The target is the thioredoxin-like fold of a bacterial protein. Its binding site runs from a helix through a loop to a strand, and offers hydrophobic side chains, exposed backbone and several positive charges.

Target sequence: MEIKILGTGCSNCKKLEANTKEAVKELNVDAQIIKVEDIRDIMKYGVMRTPAIVINEKVKMFGKVCTVDEIKKYISDEK

The starting binder is a helical miniprotein of 74 residues: GEEERVIAEAIRDAAKNQRLLTKLVSKREAAEILKEAARREVRLLKRLGGKYSPAFYDRLLREMLRFIEREANQ

Predicted structure:
């Protein structure tokens, strides 16, 4: 399972990354967390607003910092 | 109202992204990247939860594309 965090390194992007790491830990899932920080690569996903979370190439949410519980739901939906 | 606010925020985000992109690529290339991203974002918004009418999403896309092209020609 690949989880991509889209963002240019702002504080909200860091918060989303931290919440994602916590969600993966709490679910004890085998997931690779990948940061996508180049604006050209981010735009390929078709999101104008960051941070965004992508799981298995599906954009799950953009334009907000997802809570740990929201991320756990997105991860569970992909299992 | 709320719809006009959503459009204004989308334009604001497009302007921010344009400034970030033009640090890396030409204004023309940035415009082409942003126009394609805008088309994909509106398709995604329609798919994830069509809170607004289809006419509103068509208007949103038109406003974003108009802004992006205008900025590229400045």
């Amino acid at each position: 399972m690949e989880i991509k965090i889209l963002g240019t390194g702002c504080s909200n992007c860091k918060k989303l990354e931290a919440n994602t790491k916590e969600a993966v830990k709490e679910l004890n899932v085998d997931a690779q967390i990948i940061k996508v920080e180049d604006i050209r690569d981010i735009m390929k996903y078709g999101v104008m607003r960051t941070p965004a979370i992508v799981i298995n190439e599906k954009v799950k949410m953009f334009g907000k910092v997802c809570t740990v519980d929201e991320i756990k739901k997105y991860i569970s939906d992909e299992k | 109202g709320e719809e006009e606010r959503v459009i204004a925020e989308a334009i604001r985000d497009a302007a921010k992204n344009q400034r970030l992109l033009t640090k890396l690529v030409s204004k023309r290339e940035a415009a082409e990247i942003l126009k394609e991203a805008a088309r994909r974002e509106v398709r995604l918004l329609k798919r994830l939860g069509g809170k607004y009418s289809p006419a509103f999403y068509d208007r949103l896309l038109r406003e974003m594309l108009r802004f992006i092209e205008r900025e590229a020609n400045q």

All structures and binding outcomes here are computed predictions, not measurements. Each mutant is built from the running best, initially the starting binder, and compared with it. Replacements are always in the binder.

Introduced together, L to I at position 21 and E to K at position 41 produce a large loss in predicted binding. L21 rested against target I39 and R40, while E41 hydrogen-bonded to the backbone of target G46 and M48. The mutant cannot be placed reliably, so repulsion between the lysine and target R49 is only a possibility.

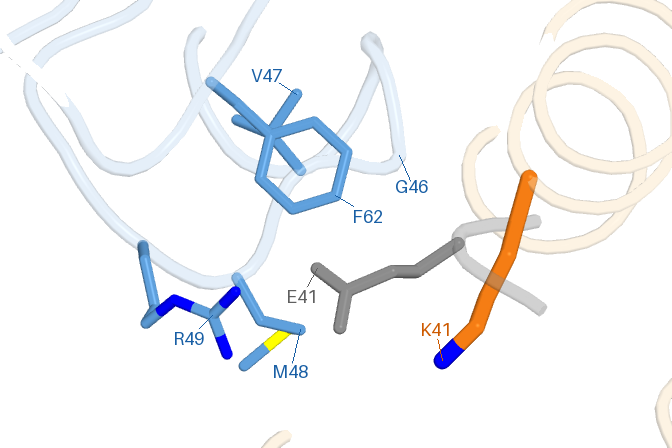
E to K at position 41, with the old side chain in gray, the new one in orange, and target residues including G46, M48 and R49 in blue. Each close-up shows one of several predicted models, with close polar atoms joined by dashes; the discussion ignores those that don't recur across predictions.

With N to D at position 17 and L to V at position 44, the binder is predicted to bind far more loosely. N17 hydrogen-bonded to the backbone of target M48, and L44 lay against target V59 and F62. No dependable complex emerges. Aspartate lacks asparagine's side-chain hydrogen-bond donor and valine has less reach than leucine, so either could be responsible.

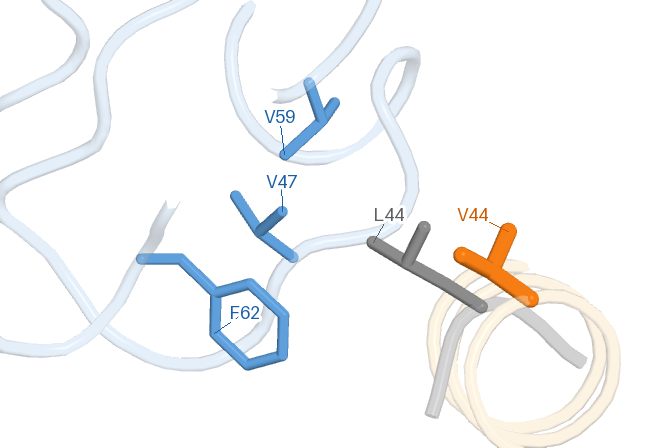
L to V at position 44, laid onto the earlier design's pose beside target V59 and F62.

Replacing N with H at position 17 and A with Q at position 37 leaves a much weaker predicted binder. Its position on the target is uncertain. Histidine may disturb the bond to target M48, and glutamine may not fit where the small A37 met target M43.

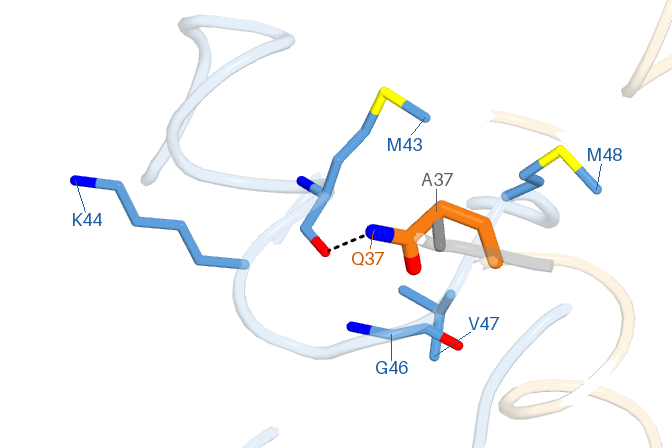
A to Q at position 37, with target M43, K44 and M48.

A to R at position 14 and L to E at position 24 make predicted binding far weaker. A14 only grazed target M48, as L24 did target D38, I39 and R40. These margins may tolerate charged side chains poorly, but there is no trustworthy complex to confirm it.

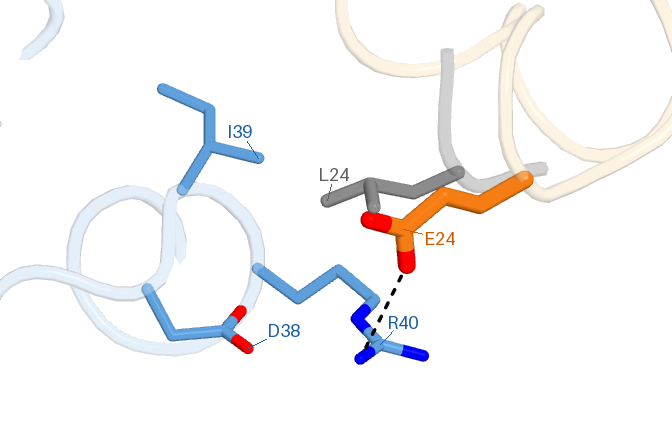
L to E at position 24, with target D38, I39 and R40.

The modeled interface for A to G at position 15, L to M at position 20 and P to D at position 54 is better than that of the running best. M20 keeps leucine's contact with target I39, while positions 15 and 54 make no lasting target contact before or after. Elsewhere, binder N17 now touches target I39 and binder M64 reaches target M48, suggesting a subtle resettling that no single replacement can claim. This mutant becomes the running best.

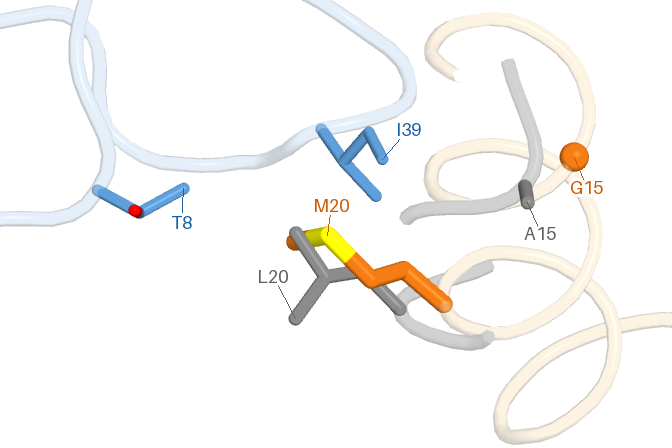
L to M at position 20 and A to G at position 15, with target T8 and I39.

If the binder takes on I to M at position 33, L to N at position 44 and R to Y at position 47, its engagement is expected to be impaired. Residue 33 shifts from target M43 to target R40, N44 only skims target V59 and F62, and Y47 loses arginine's faint contact with target V59. Thinner hydrophobic packing is a plausible cause.

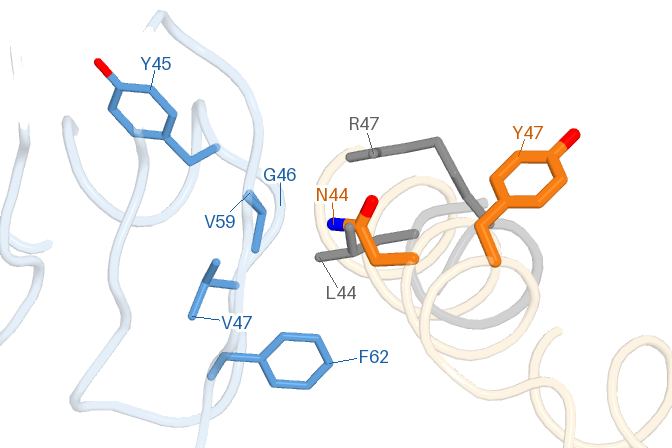
L to N at position 44 and R to Y at position 47, with target G46, V59 and F62.

Together, A to D at position 14, N to R at position 17 and R to A at position 47 produce a large predicted loss. The mutant finds no convincing placement. N17 fitted against target I39 and M43 while bonding to the backbone of target M48, a niche that may be too tight for arginine. The other two positions had little or no contact.

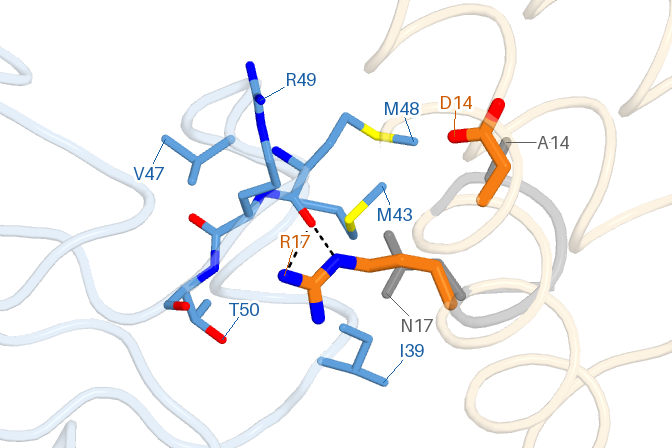
N to R at position 17 and A to D at position 14, with target I39, M43 and M48.

With M to L at position 20 and E to N at position 41, the binder is predicted to bind far more tightly. The restored L20 still meets target I39. E41 bonded to the backbone of target M48 and touched target M48 and F62, whereas N41 bonds to the backbone of target G46 and stays against M48. Binder N17 loses its contact with target I39, as does binder R40 with target G46. A short, neutral amide may suit this loop better than a carboxylate, although its effect is not isolated. Both replacements pass into the running best.

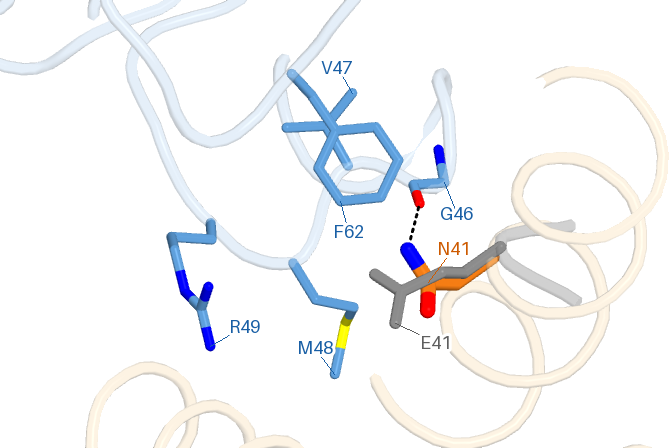
E to N at position 41, with target G46, M48 and F62.

L to F at position 21 and A to N at position 38 leave a much weaker predicted binder. No reliable complex is obtained. The aromatic ring may crowd target I39 and R40, where leucine fitted, or asparagine may sit poorly beside target M48, which A38 just brushed.

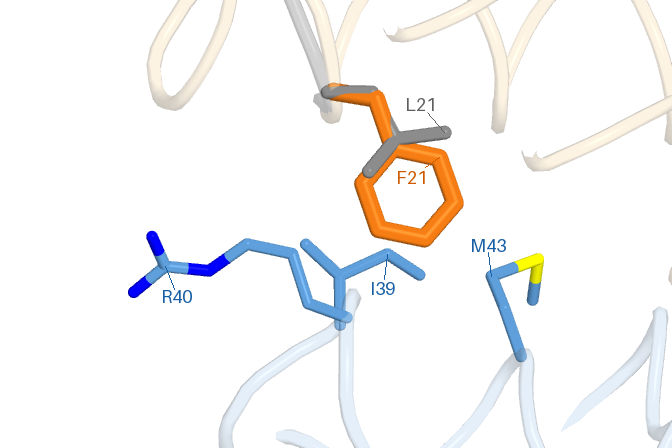
L to F at position 21, laid onto the earlier design's pose beside target I39, R40 and M43.

I to A at position 33, A to T at position 38 and R to K at position 47 make computed binding far weaker. I33 covered target M43, and in the running best R47 bonds to the backbone of target V59. Alanine and lysine may fail to keep these contacts, though the mutant's placement is too uncertain to tell.

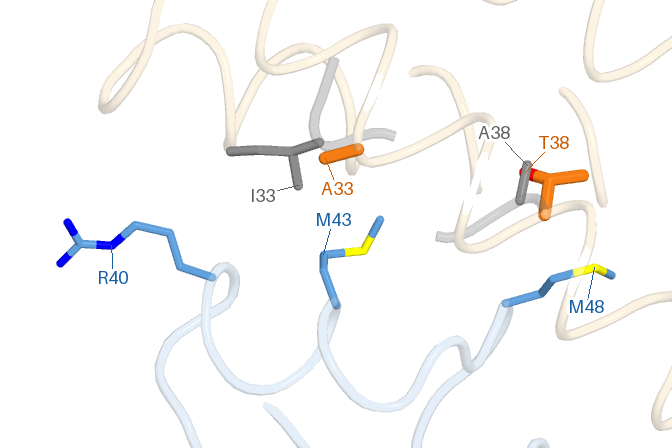
I to A at position 33 and A to T at position 38, with target R40, M43 and M48.

The predicted interface for I to L at position 33 and N to I at position 41 is far worse than that of the running best. No clear binding arrangement appears. Isoleucine at 41 has no polar side-chain group to offer target G46, and even leucine at 33 changes the shape presented to target M43.

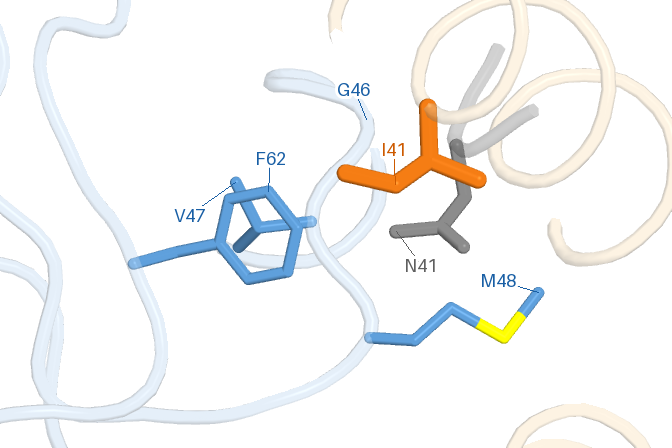
N to I at position 41, with target G46, V47 and M48.

If the binder takes on A to V at position 38, N to R at position 41 and L to M at position 48, its engagement is expected to be severely impaired. V38 gains contact with target M48, but R41 loses the bond to target G46, and binder residue 48 keeps target F62 while releasing target K60. Despite a few new contacts elsewhere, binder L34 and M64 leave target M48, and binder R47 loses its backbone bond. The added packing apparently cannot make up for these losses.

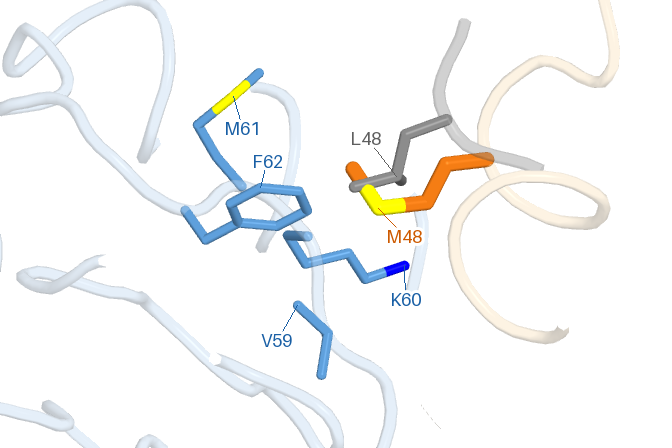
L to M at position 48, with target V59, K60 and F62.

Introduced into the running best, E to R at position 32, N to R at position 41 and G to D at position 49 produce a large drop in predicted binding. Binder positions 32 and 49 stay clear of the target. R41 gives up the bond to target G46 and lies close to target R49, which probably repels it. Binder L34 also loses target M48.

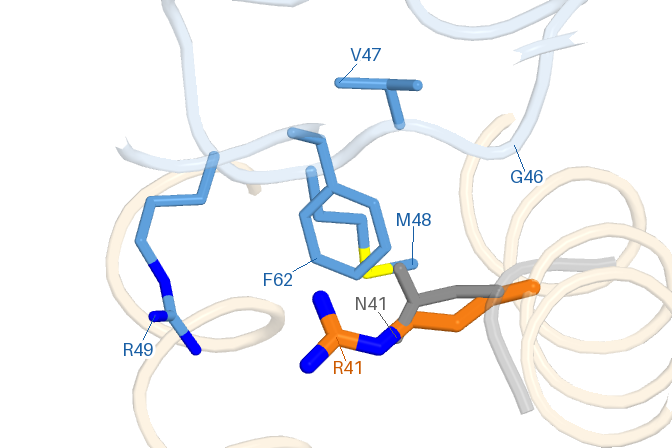
N to R at position 41, with target G46, M48 and R49.

With L to S at position 45, R to H at position 47 and L to N at position 48, the binder is predicted to bind much more loosely. Both leucines covered target F62, and L48 also met target K60, but their polar successors make only glancing contact. H47 loses the bond to target V59. The hold on the target's strand appears largely undone.

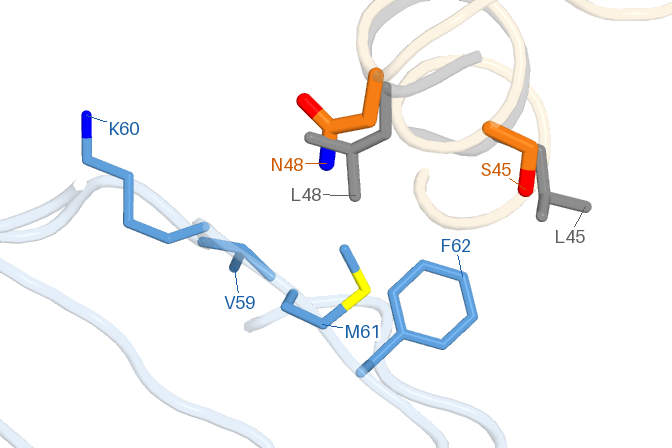
L to N at position 48 and L to S at position 45, with target V59, K60 and F62.

L to V at position 45 and L to Y at position 48 leave a weaker predicted binder. Both residues still meet target F62, and Y48 keeps target K60 while adding hydrogen bonds to the backbone of target V59 and K60. The contacts do not explain this loss.

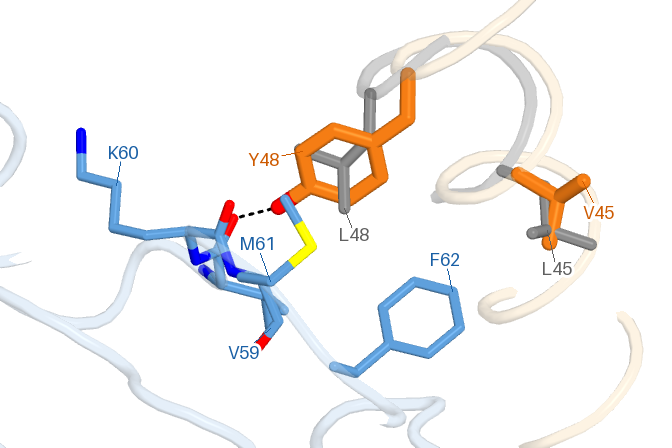
L to Y at position 48 and L to V at position 45, with target V59, K60 and F62.

G to A at position 15, L to K at position 24 and N to Q at position 41 make modeled binding weaker. Position 15 remains out of contact. K24 touches target I39 but puts a positive charge near target R40, where leucine had rested. The longer Q41 bonds to the backbone of target M48 instead of G46 and touches target F62, much as glutamate did. Either the repulsion or the shifted bond could matter.

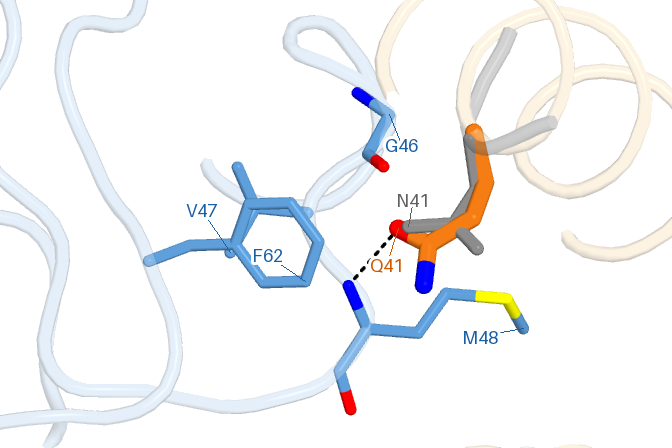
N to Q at position 41, with target G46, M48 and F62.

The computed interface for I to V at position 33, A to V at position 38 and R to H at position 40 is far worse than that of the running best. The complex is too uncertain to interpret. Shorter side chains might cost residue 33 its contact with target M43 and residue 40 its bond to the backbone of target K44.

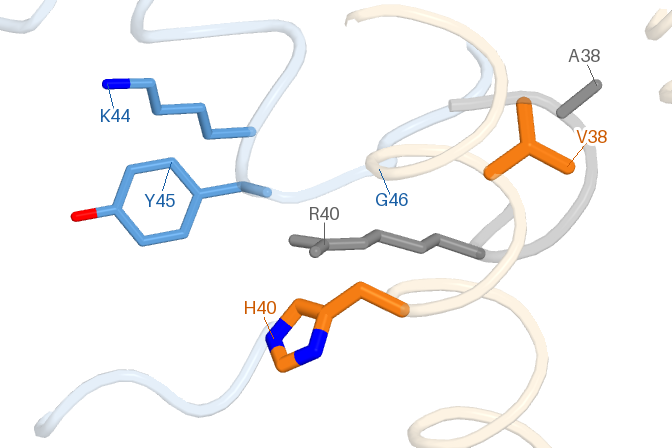
R to H at position 40 and A to V at position 38, with target K44, Y45 and G46.

If the binder takes on D to S at position 13, A to K at position 14 and A to I at position 38, its engagement is expected to suffer greatly. Serine cannot keep D13's salt bridge to target R49, and two alanines bordering target M48 become bulky. Without a credible complex, lost attraction and crowding both remain guesses.

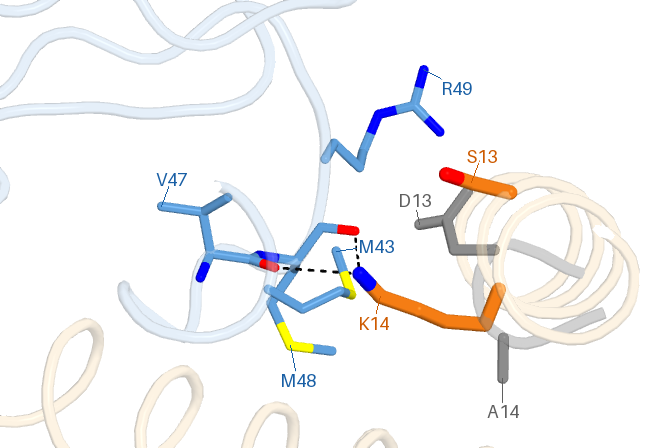
A to K at position 14 and D to S at position 13, with target M43, M48 and R49.

Together, E to D at position 9, D to K at position 13 and R to E at position 40 produce a loss in predicted binding. Both salt bridges to target R49 disappear, as the shorter D9 drops out of contact and K13 brings a like charge alongside it. Binder residue 40 also loses its bond to target K44, so each replacement may contribute.

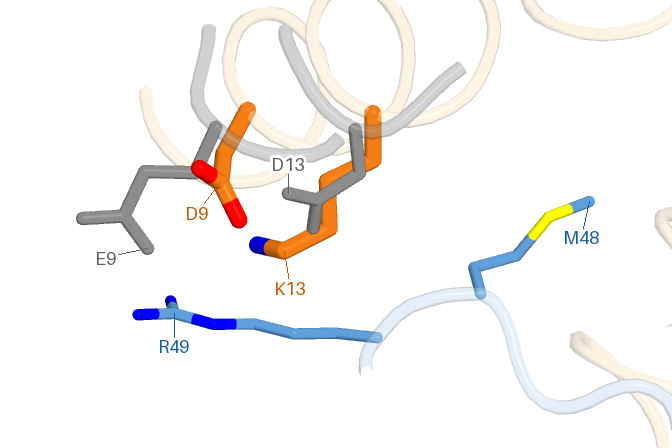
D to K at position 13 and E to D at position 9, with target M48 and R49.

The best design overall is predicted to bind far better than the start, and carries A to G at position 15, E to N at position 41 and P to D at position 54.

Its sequence is: GEEERVIAEAIRDAGKNQRLLTKLVSKREAAEILKEAARRNVRLLKRLGGKYSDAFYDRLLREMLRFIEREANQ

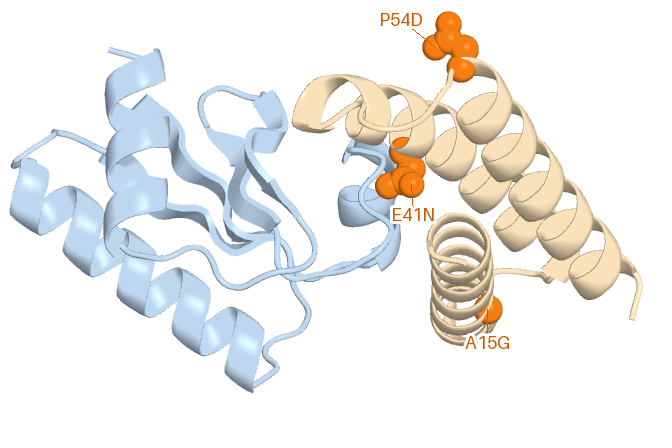
The final complex, with the target in pale blue, the binder in pale orange and the side chains that differ from the start as orange spheres.

Against this target, the predictions favor aliphatic side chains over the hydrophobic parts of the site. Binder L20, L21 and L24 cover target I39 and R40, and binder I33 and A37 meet target M43. Binder L34 and M64 lie against target M48, while binder L44, L45 and L48 cover the target's strand around V59 and F62.

They also favor polar groups that reach the target's backbone: binder N17 to target M48, binder R40 to target K44, binder R47 to target V59, and a short, neutral asparagine at position 41 to target G46. Acidic E9 and D13 in the binder complement target R49. Binder G15 and D54 make no steady contact, and their individual value is unknown.

Because every mutant combines replacements, the features to avoid are inferred. The predictions disfavor positive charge near target R40 or R49, polar residues in place of the leucines on the strand, larger side chains at binder alanines 14, 37 and 38, and departures from N17 or I33. Extra hydrogen bonds alone do not ensure better predicted binding.